Grease and arginines: fitting a nanobody to an epoxide hydrolase domain

The target is a limonene-1,2-epoxide hydrolase domain-containing protein from Actinomycetota. The site studied here poses a mixed chemical problem. Greasy side chains (I43, I57, F61, W65, F99, L101, L126) sit among arginines (R60, R92, R96, R123, R127), so a binder must cover the first without leaving the second unanswered.

Target sequence: MDEQLVAENAAVVRRVCEAWAVMDRDEFHRLFDPDVDYRNIPIEGDRHLGPDAVHDILYRFAQAWDVTLRVDHLVADERSVLTERTERFVHRAGQRDSFELPVMGAFELQDGRITRWRDYFERSHLRLR

The binder is a nanobody, numbered here straight along its chain rather than by an antibody scheme. Its three binding loops are CDR1, CDR2 and CDR3.

Starting nanobody: QVQLQESGGGLVQAGGSLRLSCAASRSLDDFDEVNWYRQPPGMQRELVATIFFFGLTDYADSVKGRFTISRDRARNTVYLQMNSLKPEDTGVYYCNAERYDKRAKKLYSYWGQGTQVTVSS

Predicted starting complex, target first:
Amino acid sequence: MDEQLVAENAAVVRRVCEAWAVMDRDEFHRLFDPDVDYRNIPIEGDRHLGPDAVHDILYRFAQAWDVTLRVDHLVADERSVLTERTERFVHRAGQRDSFELPVMGAFELQDGRITRWRDYFERSHLRLR
Amino acid sequence: QVQLQESGGGLVQAGGSLRLSCAASRSLDDFDEVNWYRQPPGMQRELVATIFFFGLTDYADSVKGRFTISRDRARNTVYLQMNSLKPEDTGVYYCNAERYDKRAKKLYSYWGQGTQVTVSS
């Protein structure tokens, strides 16, 4: 097992999860494969192809809510990274309560770039009020 | 600028069903969420159900398992299917759509005129 490749894969995914909101489009293009395929599995029909689409949907999720991702656990090998995350949502207008969403993520990488990203979470964790 | 038009209210016996519609004058994708509220007689308006732009839904505890919010993007319409209706579900039901403008730091909130639901025993 190439320990340096594994560490590099982990660092790419951690950077995306924890710092996406300060990454510009050029950095999205450096960290994501041109043909990256990103899906939120619990959302029917959700699919975002390419680094620009990934950038746009992350920012769209964060339009009404300040969204931060904390990586609680991460396991990596030469091709894959698996994460357990806590995503915190704070309503920008202050009209709804803050909440946290536990998320499991699966990433595939090649040549230091994410080629596939799947997020899994419980749909009923959203709160009214 | 944004119009929401509710329909589908009426009088129904306890145990019955109704489906409310909320037709929007613009694409549902323009909103962060669409909500159903209700105002029972002599009470404050209360949130009943939400559908978020990405398609996930949430419900007040009092209606879970009986009410379902859904949408038809092609028709710019959000629905509330109400099953197993009880007299305490009686009230005026309002459609509400919200959009936060990050640049202006302002919440835009739009309301329909309301539709009456009356559940008799």

At the start, binder residues D32 and E33 in CDR1 form salt bridges with target R60 and R96. F53, F54 and L56 in CDR2 cover greasy ground around I43, I57 and F61, while Y100 and L107 in CDR3 lie along the loop from Q63 to A64 and the one from R92 to Q95. Every structure and outcome below was computed by a prediction model; none has been tested at the bench. Each trial alters the running best, the strongest design so far.

1. Start in CDR2 with T57L. The threonine only grazes target R123. What is the expected effect on binding? It is expected to enhance it, and T57L joins the running best. L57 now lies against R123 and S124 and pairs backbone to backbone with R123. Nearby, G55 gains a backbone hydrogen bond to R123, D29 gains one to R60, and L56 trades I43 for L101. A likely reason is that leucine offers more apolar surface than threonine.

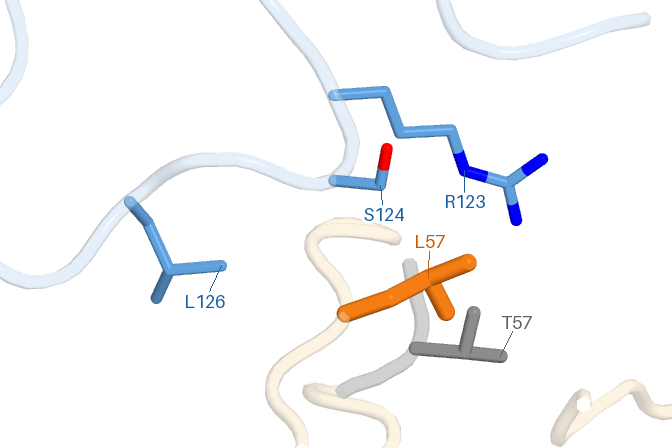
T57L, with the old side chain in gray, the new one in orange and target residues R123, S124 and L126 in blue. In every panel, a dashed line is a polar contact in that particular model; only those that persist from model to model count as bonds in the text.

2. F52L is also in CDR2, where the phenylalanine rests against target W65. A colleague might suspect that this variant binds more poorly than the running best; is that so? No, it is predicted to bind more strongly, and F52L is carried forward. Yet L52 makes only light contact with W65 and F99, less than the ring it replaces, so the contacts don't explain the gain.

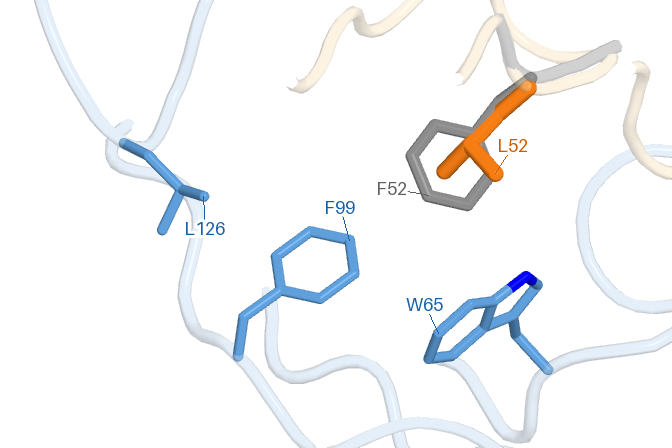
F52L beside target residues W65, F99 and L126.

3. A104R puts a long, positively charged side chain into CDR3, at a position where alanine has no steady contact with the target. Does the binder now hold on more avidly, or less? Apparently neither: predicted binding is about the same, and the running best stands. R104 finds no steady contact either, which probably accounts for the flat result.

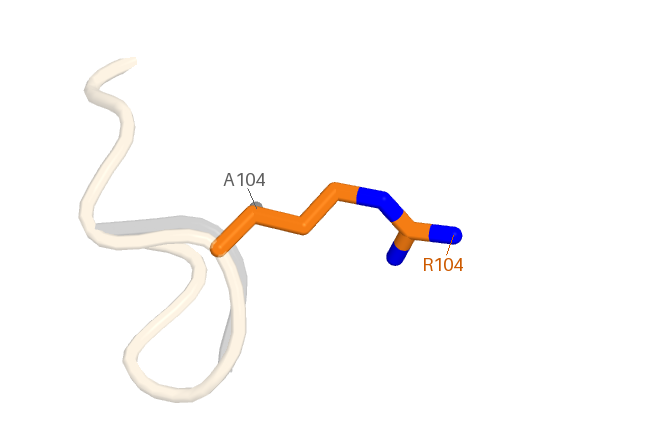
A104R in CDR3, with no target residue close enough to be drawn.

4. Two changes come together here, D32G in CDR1 and F53R in CDR2. D32 bridges to target R60 and rests on A64; F53 covers I57, R60 and F61. Is the double variant predicted to be the better binder? No, it is predicted to be far worse, and neither change is kept. The model cannot place the variant reliably, so there are no new contacts to read. One plausible reason is charge: the pair removes a negative partner of R60 and adds a positive group where F53 had met it. The trial cannot divide the blame.

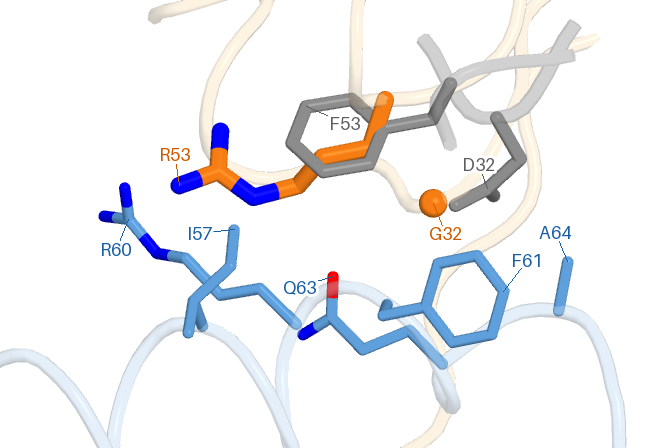
D32G and F53R near target residues I57, R60, F61, Q63 and A64.

5. Another pair: I51P in CDR2 and L107D in CDR3. I51 just brushes target R123, while L107 sits against A93 and Q95. Affinity-enhancing, affinity-reducing or affinity-neutral? Affinity-reducing, by prediction, and by a large margin, so the running best stays. Again the model gives no dependable placement. Proline restricts the backbone and aspartate swaps an apolar side chain for a charged one; either could plausibly hurt, and nothing here separates them.

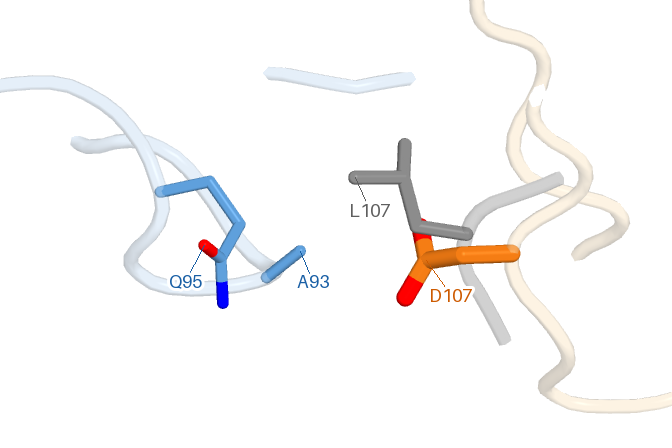
L107D laid onto the earlier design's pose, with target residues A93 and Q95.

6. F53D tests the CDR2 phenylalanine alone, the one that covers target I57, R60 and F61. What should it do to binding? It is expected to diminish it severely, and the change is dropped. D53 does form a salt bridge with R60, and D29 forms another. But D32 loses its own bridge to R60, and D29 and F31 lose their backbone hydrogen bonds there. Probably the new charge cannot make up for the aromatic surface that covered I57 and F61.

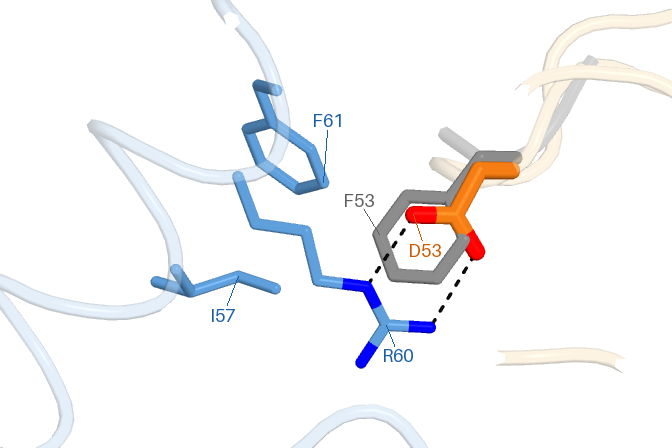
F53D near target residues I57, R60 and F61.

7. Y100D moves to CDR3. Y100 lies across target A64, R92 and A93, and its backbone hydrogen-bonds to Q63. Would it be fair to say that the variant binds more poorly than the running best? Yes, it is predicted to be far poorer, and Y100 stays. D100 merely skims A64, the bond to Q63 is gone, and L107 loses its hold on A93 and Q95. The likely reason is size: aspartate is too small to cover what the tyrosine ring covered, and it forms no salt bridge with R92 in compensation.

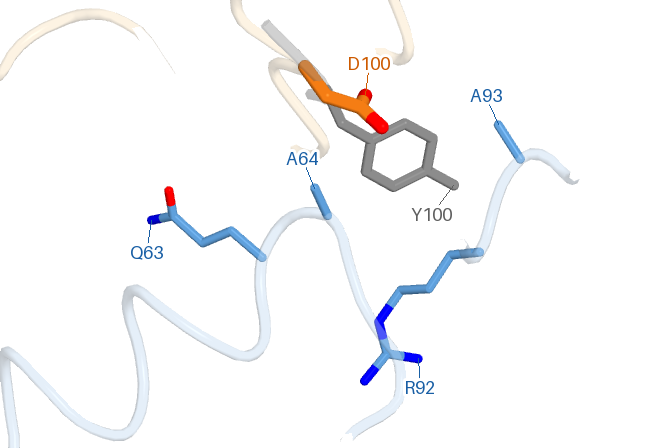
Y100D near target residues Q63, A64, R92 and A93.

8. D32E and L52S are tried together. D32 bridges to target R60 and rests on A64; L52 lightly meets W65 and F99. More avid or less? Much less, according to the prediction, and both changes are set aside. E32 keeps the bridge and the contact with A64, whereas S52 has no steady contact. Elsewhere, Y100 loses its backbone bond to Q63 and its contact with R92. Swapping an apolar side chain for a polar one beside W65 and F99 may contribute, but the trial doesn't isolate it.

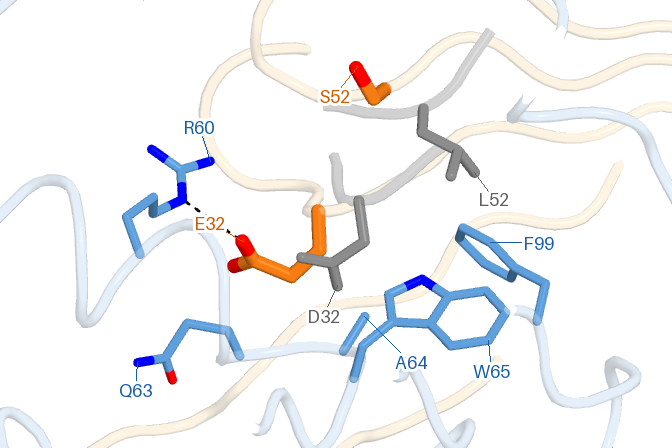
D32E and L52S near target residues R60, Q63, A64, W65 and F99.

9. D32W changes the CDR1 aspartate alone, the partner of target R60 and neighbor of A64. Is this predicted to be the better binder? No, it is predicted to be far worse, and D32 remains. The model finds no trustworthy placement for the variant. Tryptophan is bulky and carries no negative charge to offer R60, which is the probable reason.

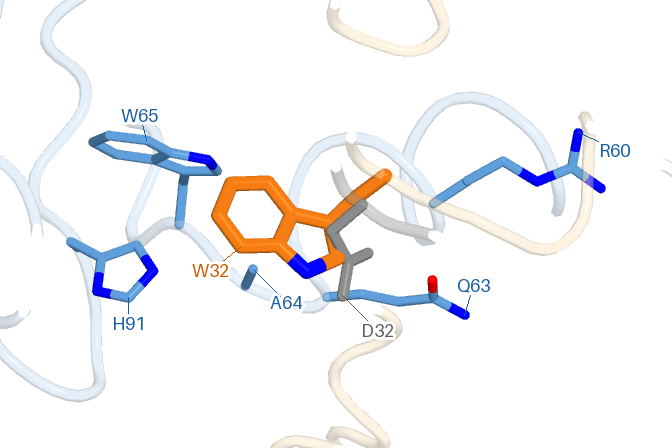
D32W near target residues R60, Q63, A64, W65 and H91.

10. F31I is a CDR1 change at a residue whose recorded contact is a backbone hydrogen bond to target R60. Which category fits: enhancing, reducing or neutral? Neutral, by prediction, so the running best is unchanged. I31 keeps the same bond. Since the backbone makes it, the side chain probably matters little here.

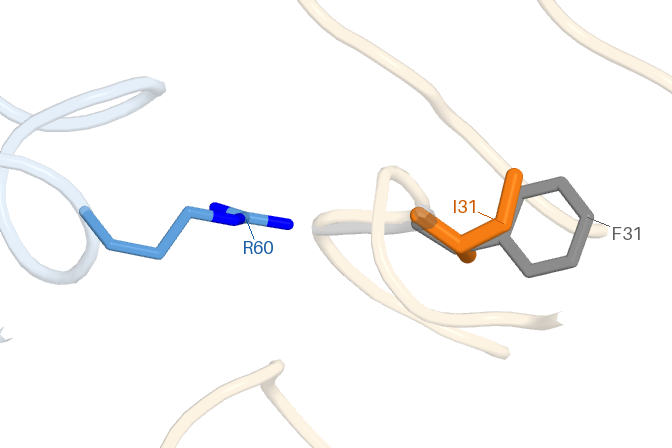
F31I beside target residue R60.

11. F54L and D58S are two CDR2 changes made together. F54 rests on target N40, F61 and F121; D58 lies against L126. What is the expected effect? Binding is expected to improve, and both changes enter the running best. L54 keeps N40 and F61 but gives up F121. S58 touches L126 and L128, and its side chain hydrogen-bonds to the backbone of both. Those polar bonds are a plausible source of the gain, though the two changes were never tested apart.

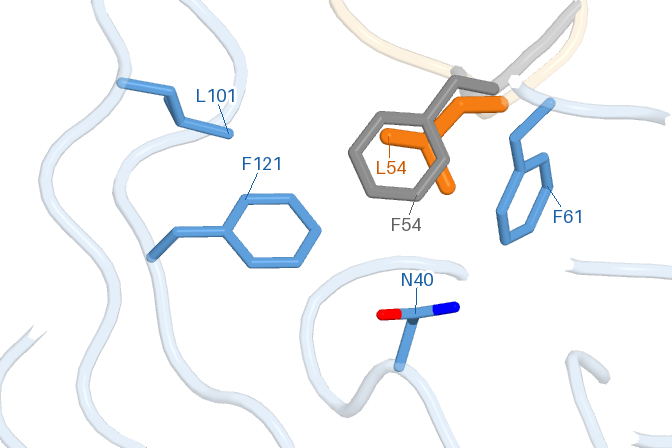
F54L near target residues N40, F61, L101 and F121.

12. L54M revisits that CDR2 position, where leucine now meets target N40 and F61. Does the variant bind more poorly than the running best? No, predicted binding is comparable, and L54 stays. M54 keeps F61 and swaps N40 for F89, while L56 picks up L126. One flexible apolar side chain has replaced another, which fits the small effect.

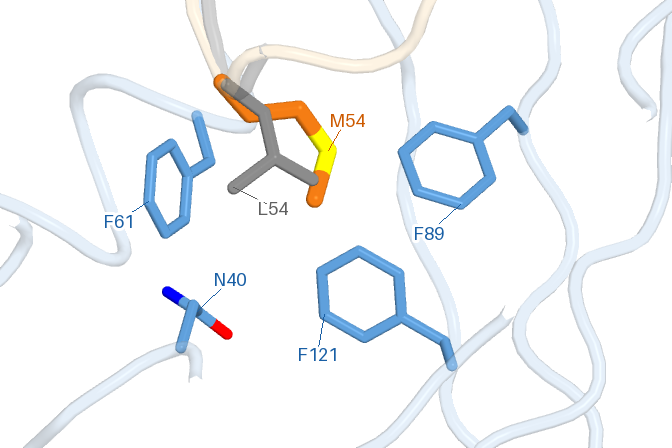
L54M near target residues N40, F61, F89 and F121.

13. Y59D sits at the end of CDR2, where the tyrosine only skims target L126 and R127. Does the change make binding more or less avid? Neither, it seems; the prediction is level and the running best holds. D59 gains a salt bridge with R127, and L52 gains contact with L128. Opposite charges should attract, so the contacts don't show why nothing improves.

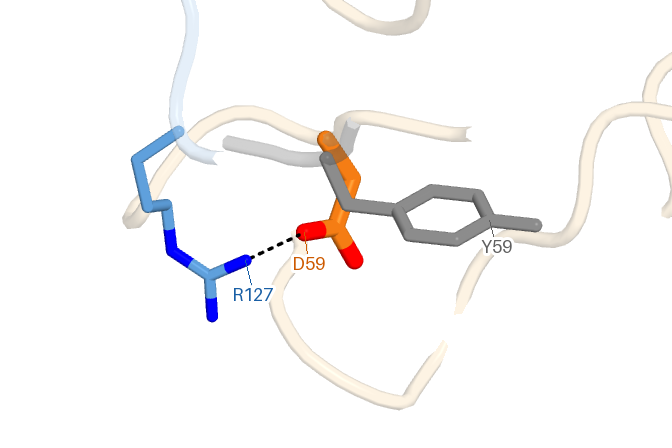
Y59D beside target residue R127.

14. D29I replaces a CDR1 aspartate whose backbone hydrogen-bonds to target R60. Is the variant predicted to be the better binder? No, only a comparable one, so D29 stays. The backbone bond survives the swap. As the side chain has no recorded contact of its own, losing its charge probably costs little.

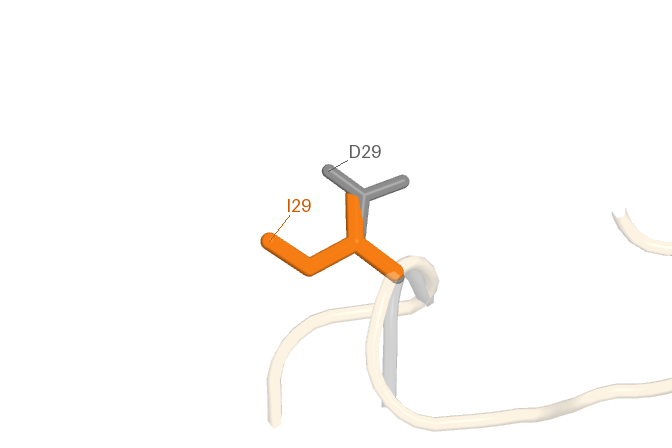
D29I in CDR1, with no target residue close enough to be drawn.

15. Y59R returns to the tyrosine that skims target L126 and R127, this time with a positive charge. Enhancing, reducing or neutral? Neutral, by prediction, and the running best is kept. R59 lightly meets S124, L126 and R127. With contacts this slight, even a like charge near R127 seems to carry no clear penalty.

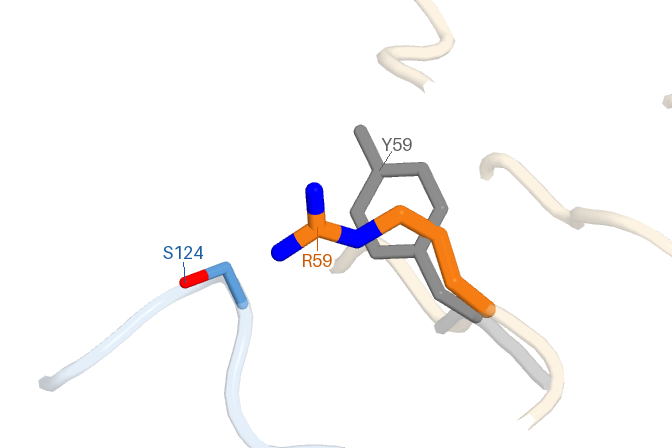
Y59R beside target residue S124.

16. F31Y in CDR1 is paired with T50R in CDR2. F31 offers its backbone bond to target R60, and T50 rests on L128. What effect is expected? Weaker binding, so neither change is carried forward. Y31 keeps the backbone bond. R50 leaves L128 and lies against R96, a like charge. Binder E98 now bridges to R96, but Y37 loses its hydrogen bond there and S58 loses the one to L126. Repulsion between R50 and R96 is a reasonable suspicion, though the pair was not separated.

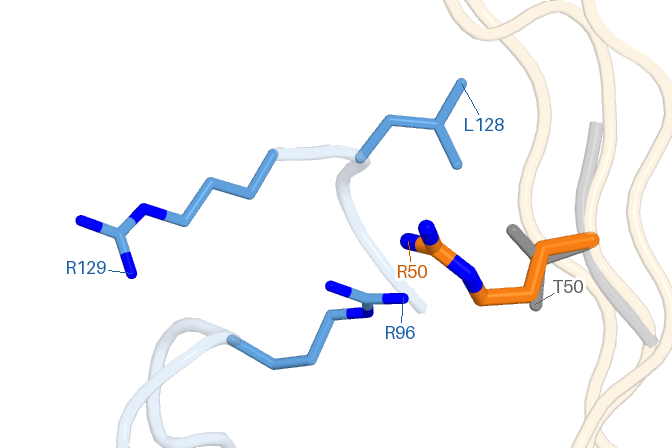
T50R near target residues R96, L128 and R129.

17. E33D in CDR1 is joined by L107W in CDR3. E33 bridges to target R96, and L107 sits against A93 and Q95. Is this pair a poorer binder than the running best? Yes, it is predicted to be worse, and both changes are dropped. D33 keeps the bridge. W107 reaches A64, H91 and Q95 and adds a side-chain hydrogen bond to the backbone of R92, but Y37 loses its bond to R96. Overall, the contacts don't explain the decline.

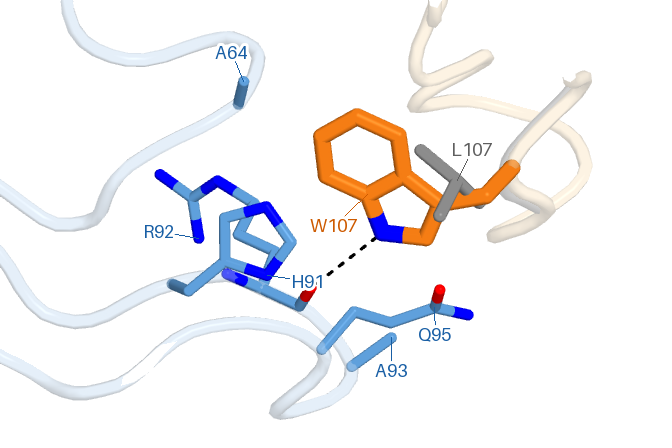
L107W near target residues A64, H91, R92, A93 and Q95.

The best design overall is therefore the one reached in trial 11, carrying F52L, F54L, T57L and D58S. It is predicted to bind far better than the starting nanobody, with a confidently modelled interface.

Final nanobody: QVQLQESGGGLVQAGGSLRLSCAASRSLDDFDEVNWYRQPPGMQRELVATILFLGLLSYADSVKGRFTISRDRARNTVYLQMNSLKPEDTGVYYCNAERYDKRAKKLYSYWGQGTQVTVSS

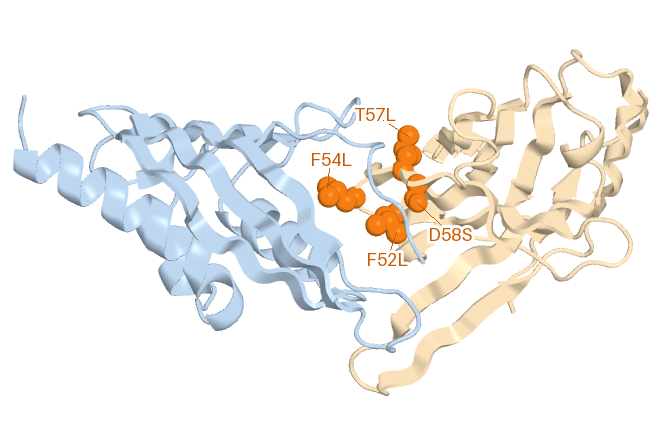
The whole final complex, with the target in pale blue, the binder in pale orange and the side chains that differ from the start as orange spheres.

What does this target want from a binder? The predictions favor a large aromatic at 53, over I57, R60 and F61: aspartate there fails badly even though it bridges to R60. They also favor tyrosine at 100, spread over A64, R92 and A93. At 32 they favor a negative charge facing R60. Tryptophan fails there, while glutamate keeps the bridge but was tried only alongside L52S, so its own effect is unknown.

Around these anchors, CDR2 does well with medium-sized apolar side chains: leucine at 52 and 57, and leucine or methionine at 54. Serine at 58 suits the exposed backbone of L126 and L128, though its benefit was seen only together with F54L. Positions 29 and 31 reach R60 through their backbones and tolerate an apolar swap; 59 and 104 look equally permissive.

The main things to avoid are charge in place of the aromatics at 53 and 100, and loss of the negative charge at 32. More tentatively, because the changes came in pairs, the predictions advise against new positive charge near R60 or R96, proline at 51, and replacing the leucine at 107. A new contact, even a salt bridge, is no guarantee of a better prediction.